# Side-chain replacements in a nanobody against small nuclear ribonucleoprotein E

The target is the probable small nuclear ribonucleoprotein E of Caenorhabditis.

Target sequence: MSQRKIQKVMVQPVNLIFRYLQNRTRVQIWLYEDVTHRLEGYIIGFDEFMNVVFDEAEEVNMKTKGRNKIGRILLKGDNITLIHAAAQEA

Starting nanobody, numbered sequentially along the chain: QLQLQESGPGLVKPSETLSLTCTVSGGSVLSSGYSWGWIRQPPGKGLEWIGHISYSGSTFYNPSLENRVTISVDTSKNQFSLKLSSVTAADTAVYYCARFEDIFGLVGPIDYRGQGTLVTVSS

Predicted complex (target, then binder):
């Protein structure tokens, strides 16, 4: 399978990710093809492929709202559907 | 102890090149584990990441600005610089130079930042 530089399926504006990192905004990440769980945590690093290092990460079960602490992880950009501030769900 | 100081013109005409220099004192631009770069904040808007250059010389620029941005290092003066070509009024902002932590080769958090310099693009 060759790599393709075609239009990205989702919007990943670098400035938004940078602002979340700089302000230490706790964010929620929606995962590709997984509607039952989301990740919450702090972005502490990113690269040109929108891979992110996620710190103090928690897995959130969207049915029960239970949380499982998972710590520091690298999340591949291809697995990210959407990123938003966790507090905006009010 | 580490200090970063921006210098350069505060007024730039449209279509010209914005040029800023950051002087680093109390540390070296070659310090491993760090990248050196620029951010900006347009009036009434959030911070925008412009780009950085790593201690190894690798550059990473914001894709929305990539074709207009050059960041370079002068190791003999312990300085790094920004050139942003073909400016418009949208490039008016407070510009900050900064040191970024390197997180496994990724852009990490800023641990030191200059006080900022307003650059106005106006005819």
């Amino acid at each position: 399978m060759s790599q393709r530089k075609i239009q990205k399926v989702m919007v990943q504006p670098v400035n938004l990710i940078f602002r979340y990192l700089q302000n230490r905004t706790r964010v929620q990440i929606w995962l590709y093809e997984d509607v039952t769980h989301r990740l919450e945590g702090y972005i502490i690093g990113f690269d040109e492929f929108m891979n992110v290092v996620f710190d103090e990460a928690e897995e959130v079960n969207m049915k029960t709202k239970g949380r499982n602490k998972i710590g520091r992880i690298l999340l591949k950009g291809d697995n990210i559907t959407l990123i938003h501030a966790a507090a905006q769900e009010a | 102890q580490l200090q970063l100081q921006e210098s350069g013109p505060g007024l730039v005409k449209p279509s010209e090149t914005l040029s800023l220099t950051c002087t680093v004192s109390g540390g070296s631009v070659l310090s491993s584990g760090y990248s050196w770069g620029w951010i900006r904040q347009p009036p009434g808007k959030g911070l925008e990441w412009i780009g950085h250059i790593s201690y190894s010389g690798s550059t990473f620029y914001n894709p929305s600005l990539e074709n207009r941005v050059t960041i370079s290092v002068d190791t003999s003066k312990n300085q790094f610089s920004l050139k942003l070509s073909s400016v418009t009024a949208a490039d008016t902002a407070v510009y900050y130079c900064a040191r970024f932590e390197d997180i496994f080769g990724l852009v990490g958090p800023i641990d030191y930042r200059g006080q900022g310099t307003l650059v106005t693009v106006s005819s």

All structures and outcomes here are computed, and none has been measured.

## The CDR3 loop

Does G108L reduce the binder's affinity for the target? Gly108, in the binder's CDR3, only grazes target Leu21, Ile44 and Gly45.

Prediction: Yes, it reduces the expected affinity, and the starting sequence remains the working design. The mutant cannot be placed reliably on the target, perhaps because leucine needs more room than this spot offers.

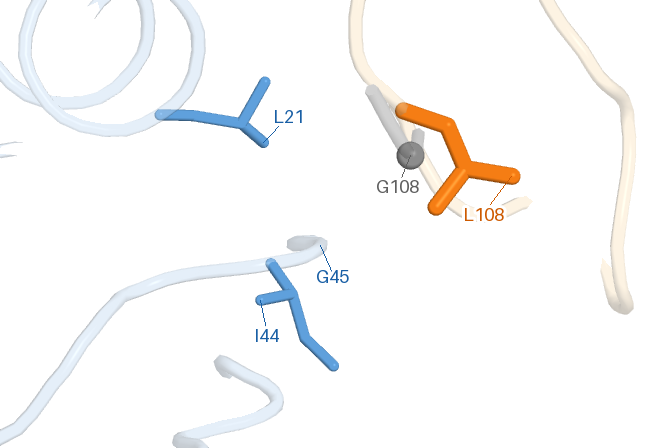
G108L beside target Leu21, Ile44 and Gly45, with the old residue in gray, the new one in orange and the target's residues in blue. These views use one predicted model apiece and draw its polar contacts as dashes; only those that persist from model to model count as bonds in the text.

Would you expect V107L to destabilise the complex? Binder Val107 rests against target Phe46, and their backbones share a hydrogen bond.

Prediction: No, the complex is likely stabilised, and V107L enters the working design. Leucine keeps both interactions, while binder Ile103 gains contact with target Gly45 and binder Phe104 with target Val53. The longer side chain may seat the whole loop better.

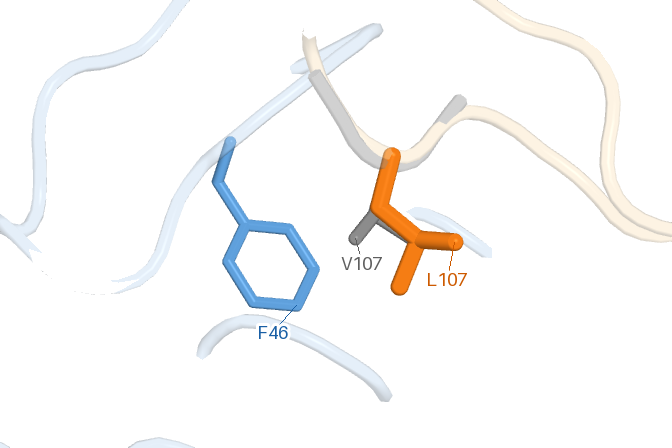
V107L beside target Phe46.

Would L106P with L107P disrupt binding? Binder Leu106 lies across target Gly45, Phe46, Asp47 and Val52, while Leu107 holds the packing and backbone bond to target Phe46.

Prediction: Yes, modelled binding is severely disrupted, and no dependable pose emerges. Proline restricts the backbone and lacks an amide hydrogen, so it could spoil the pairing with the target's strand, though neither replacement can be singled out.

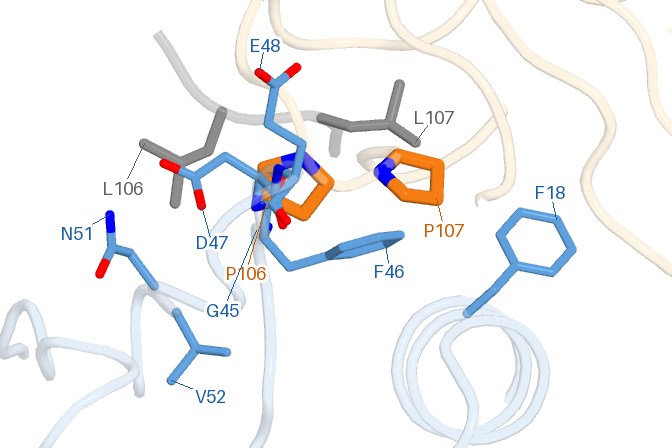
L106P and L107P laid onto the earlier design's pose, with target Phe18, Gly45, Phe46, Asp47, Glu48, Asn51 and Val52.

How would L107N change the interaction? It puts a polar amide where the binder's leucine meets the ring of target Phe46.

Prediction: It would weaken the computed interaction. Asn107 keeps the packing and backbone bond and adds a hydrogen bond to the backbone of target Phe46, but binder Ile110 loses its backbone bond to target Gln22. The added bond probably does not repay the loss of a hydrophobic partner for the ring.

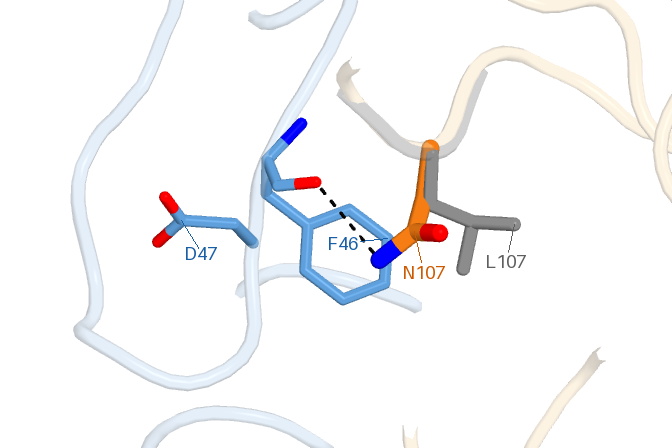
L107N beside target Phe46 and Asp47.

Does I103R with G108Y strengthen binding? Binder Ile103 touches target Ile44, Gly45 and Val53, and Gly108 skims target Leu21, Gln22, Ile44 and Gly45.

Prediction: No, predicted binding gets much weaker, and the binder's placement becomes uncertain. A charge on a nonpolar patch, a ring in a tight space, or both could be responsible.

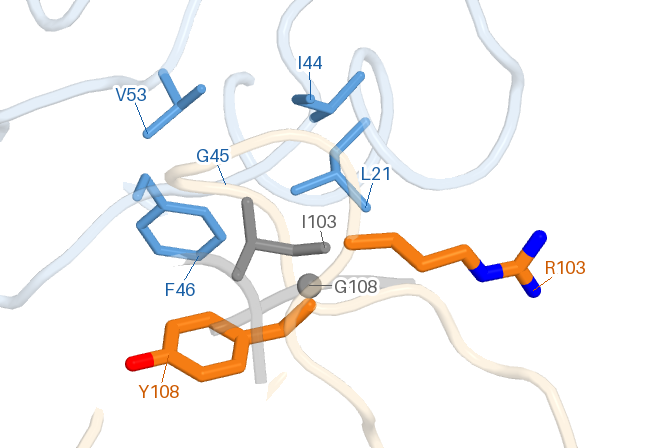
I103R and G108Y laid onto the earlier design's pose, with target Leu21, Ile44, Gly45, Phe46 and Val53.

In your opinion, does I103Y push affinity up or down? It replaces the binder's isoleucine over target Ile44, Gly45 and Val53.

Prediction: Down, according to the model. Tyr103 retains only target Ile44, and binder Phe104 loses target Val53. A long, flat ring seems to fit this patch less well than a compact aliphatic side chain.

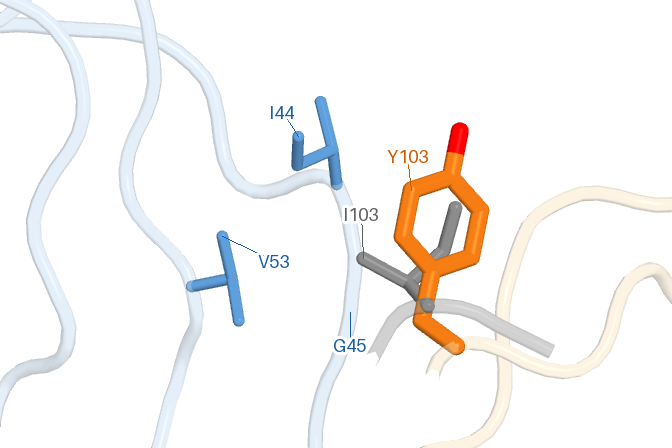
I103Y beside target Ile44, Gly45 and Val53.

Does L106V reduce affinity? It shortens the binder side chain that covers target Gly45, Phe46, Asp47 and Val52.

Prediction: Yes, it reduces the predicted affinity. There is no trustworthy pose to read contacts from, but valine may be too short to cover this stretch of strand.

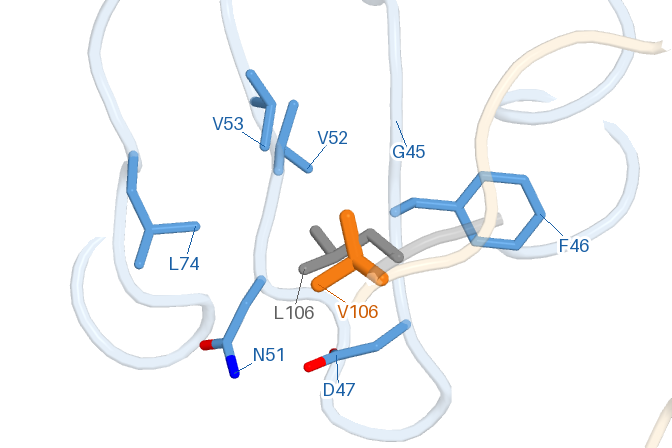
L106V among target Gly45, Phe46, Asp47, Asn51, Val52, Val53 and Leu74.

## CDR2 and CDR3 against the target's strands and helix

Would you expect F60S with L106F to destabilise the complex? Phe60, in the binder's CDR2, leans on target Phe46, Asp47 and Glu48, and binder Leu106 on target Gly45 through Asp47 and Val52.

Prediction: No, the complex is likely stabilised, and both replacements join the working design. Ser60 hydrogen-bonds to target Glu48. Phe106 keeps target Gly45 through Asp47 and trades Val52 for Asn51, Val53 and Leu74, while binder Ile103 and Phe104 lose target Gly45 and Val53, respectively. The gain could come from the polar bond, the ring's wider reach, or both.

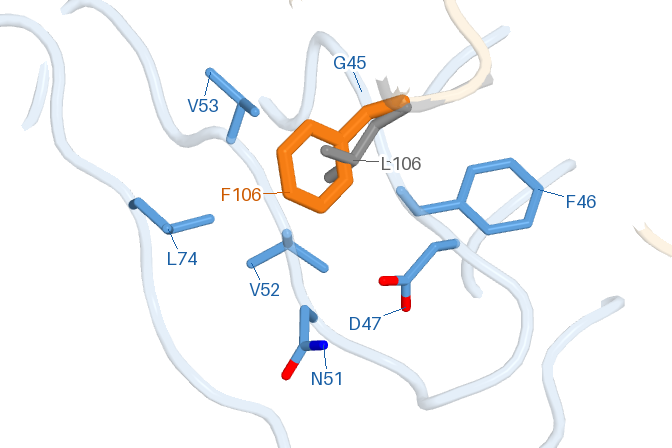
L106F among target Gly45, Phe46, Asp47, Asn51, Val52, Val53 and Leu74.

Would G108N disrupt binding? Binder Gly108 lightly brushes Leu21 and Gln22 on the target's helix and Ile44 and Gly45 on its strand.

Prediction: Yes, computed binding is badly disrupted. Asn108 makes the same faint contacts, and binder Ile103 loses target Val53. That hardly explains so large a drop, but the loop may depend on glycine's small size or backbone freedom.

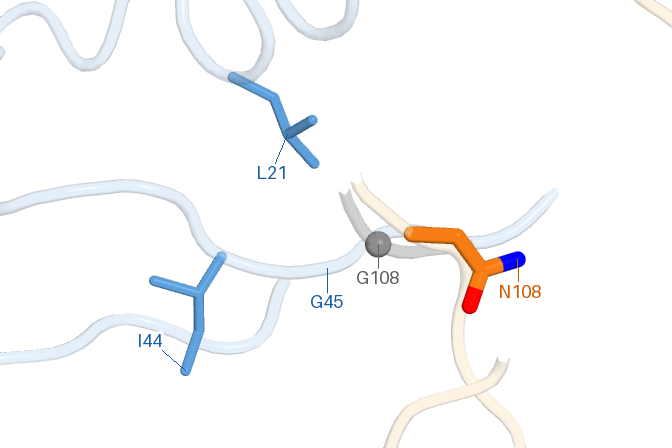
G108N beside target Leu21, Ile44 and Gly45.

How would I110H change the interaction? Ile110, in the binder's CDR3, sits against target Phe18 and Gln22, with a backbone hydrogen bond to the latter.

Prediction: It would greatly weaken the modelled interaction. His110 keeps both interactions with target Gln22 and adds a hydrogen bond to it, but loses target Phe18. Nonpolar character appears to matter more here than another polar bond.

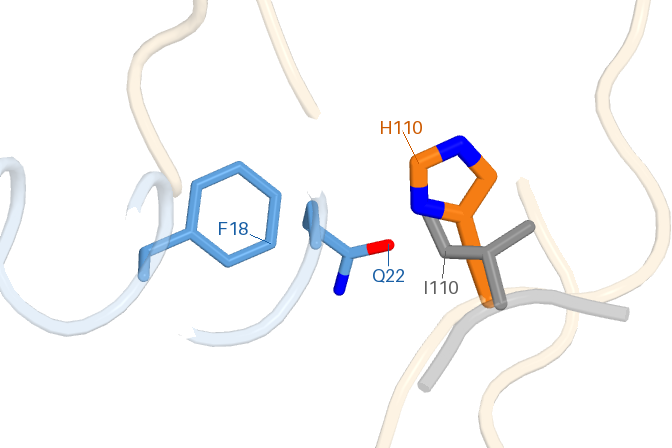
I110H beside target Phe18 and Gln22.

Does G108Y on its own strengthen binding? The binder's glycine makes only glancing contact with target Leu21, Gln22, Ile44 and Gly45.

Prediction: No, binding is expected to get far weaker. Tyr108 presses on target Ile44 and binder Ser60 gains packing against target Glu48, but binder Ile103 loses target Val53. As with asparagine, a side chain here may distort the loop.

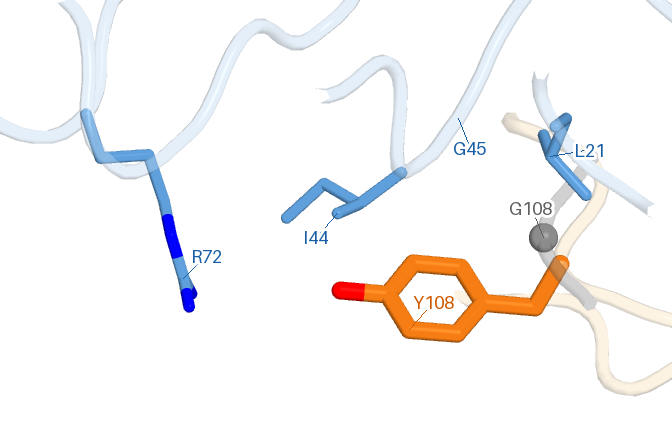
G108Y beside target Leu21, Ile44, Gly45 and Arg72.

## Positions in CDR2 and CDR1

Would you say Y61I pushes affinity up or down? Tyr61, in the binder's CDR2, scarcely reaches target Glu48.

Prediction: Neither direction, it seems from the model, so the working design keeps tyrosine. Ile61 is just as marginal a contact. Binder Pro63 gains target Glu48 while binder Phe106 loses target Asn51, shifts that may offset each other.

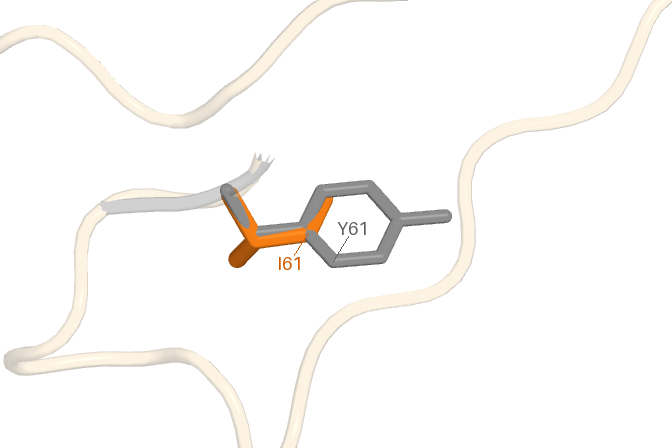
Y61I, with no target residue close enough to draw.

Does S32R reduce affinity? Ser32, in the binder's CDR1, has no lasting contact with the target.

Prediction: No, it leaves predicted affinity about as it is, and serine stays. Arginine finds no steady partner either, which probably explains why its size and charge matter so little.

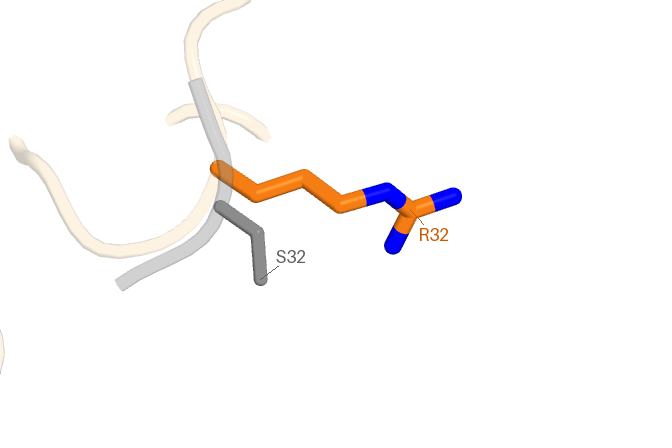
S32R, with no target residue near enough to show.

## CDR3 over the target's strands

Would you expect F106W to destabilise the complex? Binder Phe106 spans target Gly45, Phe46, Asp47, Asn51, Val53 and Leu74.

Prediction: Yes, the complex is likely destabilised. Trp106 picks up target Val52 but gives up Gly45 and Asp47, suggesting that the larger ring cannot lie as closely along the strand.

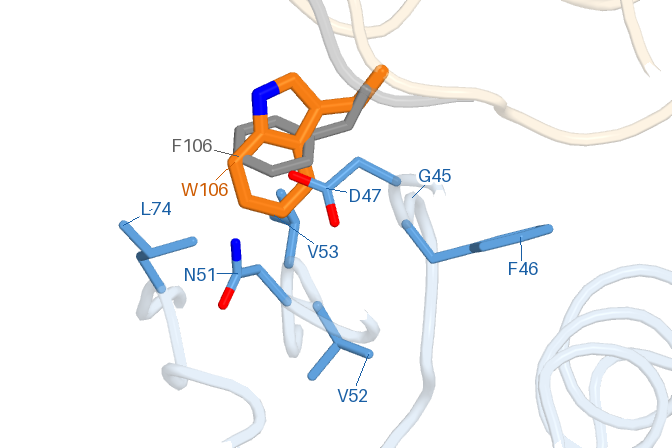
F106W among target Gly45, Phe46, Asp47, Asn51, Val52, Val53 and Leu74.

Would F106Q disrupt binding? It removes the same binder ring, which reaches from target Gly45 and Phe46 across to Val53 and Leu74.

Prediction: Yes, modelled binding is heavily disrupted. Gln106 holds on to only target Gly45 and Phe46. A flexible polar side chain is presumably a poor cover for this largely hydrophobic surface.

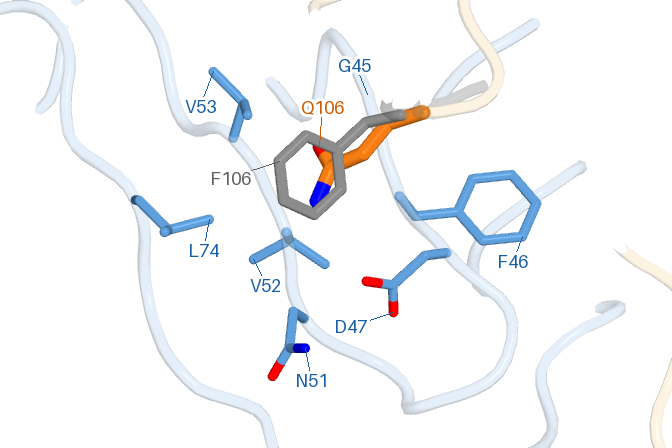
F106Q among target Gly45, Phe46, Asp47, Asn51, Val52, Val53 and Leu74.

How would I103V with F106I change the interaction? Binder Ile103 now rests on target Val53, part of the patch that binder Phe106 covers.

Prediction: The pair would sharply weaken the computed interaction. Val103 keeps target Val53, but Ile106 misses target Asn51 and Leu74. Binder Phe104 gains target Val53 and Arg72, while binder Ile110 loses its backbone bond to target Gln22. Shorter reach at 106 is a plausible cause, although the replacements' effects cannot be separated.

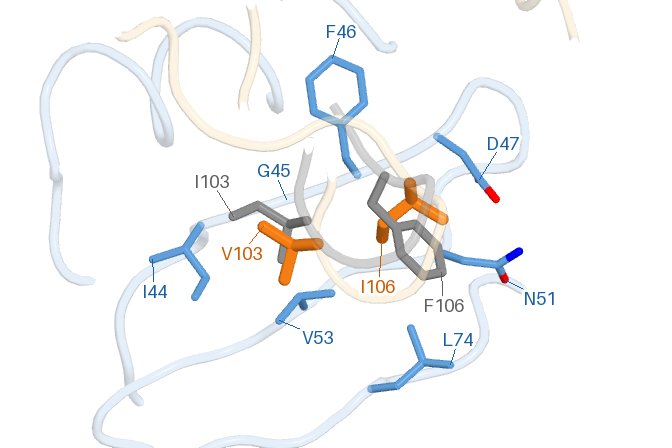
I103V and F106I among target Ile44, Gly45, Phe46, Asp47, Asn51, Val53 and Leu74.

## Across the binder's CDR loops

Does S35L strengthen binding? Ser35, in the binder's CDR1, makes no consistent contact with the target.

Prediction: Yes, it strengthens predicted binding, and S35L enters the working design. Leu35 has no steady target contact either, yet binder Phe100 and Leu107 now meet target Phe18, and binder Pro63 meets target Glu48. The effect looks indirect, perhaps through better support for CDR3 within the nanobody.

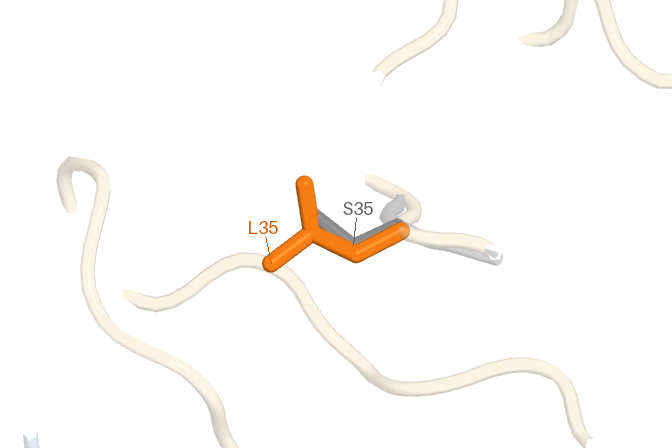
S35L, with no target residue close enough to draw.

Do you think S60F pushes affinity up or down? It restores the starting residue where binder Ser60 hydrogen-bonds to target Glu48.

Prediction: Down, the model suggests. Phe60 lies against target Phe46, Asp47 and Glu48, but serine's bond is gone. Target Glu48 also loses its backbone bond with binder Tyr61 and its packing with binder Trp49 and Pro63. This isolated change favors serine, probably because it lets the glutamate settle against CDR2.

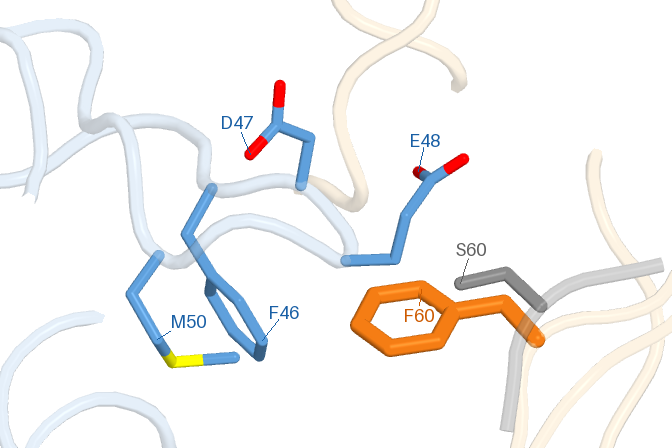
S60F beside target Phe46, Asp47, Glu48 and Met50.

Does I103F with I110N reduce affinity? Binder Ile103 now touches target Ile44, and binder Ile110 meets target Gln22 through packing and a backbone hydrogen bond.

Prediction: Yes, it greatly reduces the expected affinity, and the mutant has no reliable pose. Bulk at 103 and polarity at 110 each echo an earlier unfavorable replacement, so either or both may contribute.

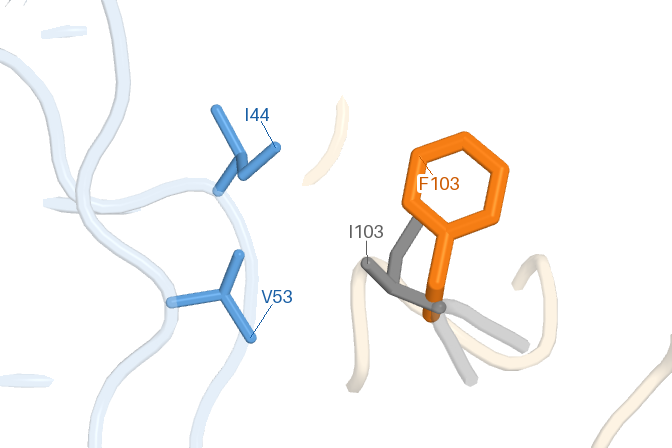
I103F laid onto the earlier design's pose, with target Ile44 and Val53.

## The whole interface

The best design overall carries S35L, F60S, L106F and V107L. It is predicted to bind far better than the starting nanobody, with a confidently modelled interface.

Final sequence: QLQLQESGPGLVKPSETLSLTCTVSGGSVLSSGYLWGWIRQPPGKGLEWIGHISYSGSTSYNPSLENRVTISVDTSKNQFSLKLSSVTAADTAVYYCARFEDIFGFLGPIDYRGQGTLVTVSS

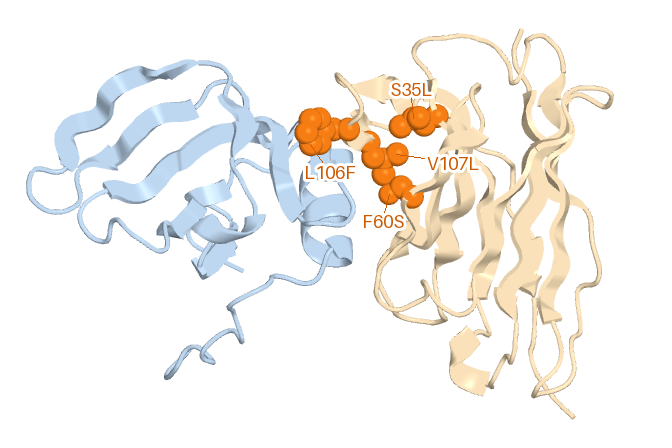
The final complex, with the target in pale blue, the binder in pale orange and the side chains that differ from the start as orange spheres.

What does this target want from a binder? The predictions favor a hydrophobic CDR3 fitted closely to its strands. Phenylalanine at binder position 106 covers the patch around target Gly45, Phe46, Val53 and Leu74, and leucine at 107 pairs with the backbone of target Phe46 while reaching Phe18. Isoleucine is preferred at binder positions 103 and 110 and glycine at 108, with the last two forming backbone bonds to target Gln22.

Outside CDR3, the predictions favor a small, polar serine at 60 facing target Glu48, and leucine at 35, apparently as indirect support. The binder's framework residues Ile39, Leu47, Glu48, Trp49 and Asn62 meet the target's helix around Asn15 and Phe18, though no mutant tests them. The replacements tried at binder positions 32 and 61 make little difference.

The predictions disfavor adding a side chain at binder position 108, polar residues at 106, 107 or 110, aromatic rings at 60 or 103, and a proline pair at 106 and 107. Size matters at 106 as well, where valine appears too small and tryptophan too large.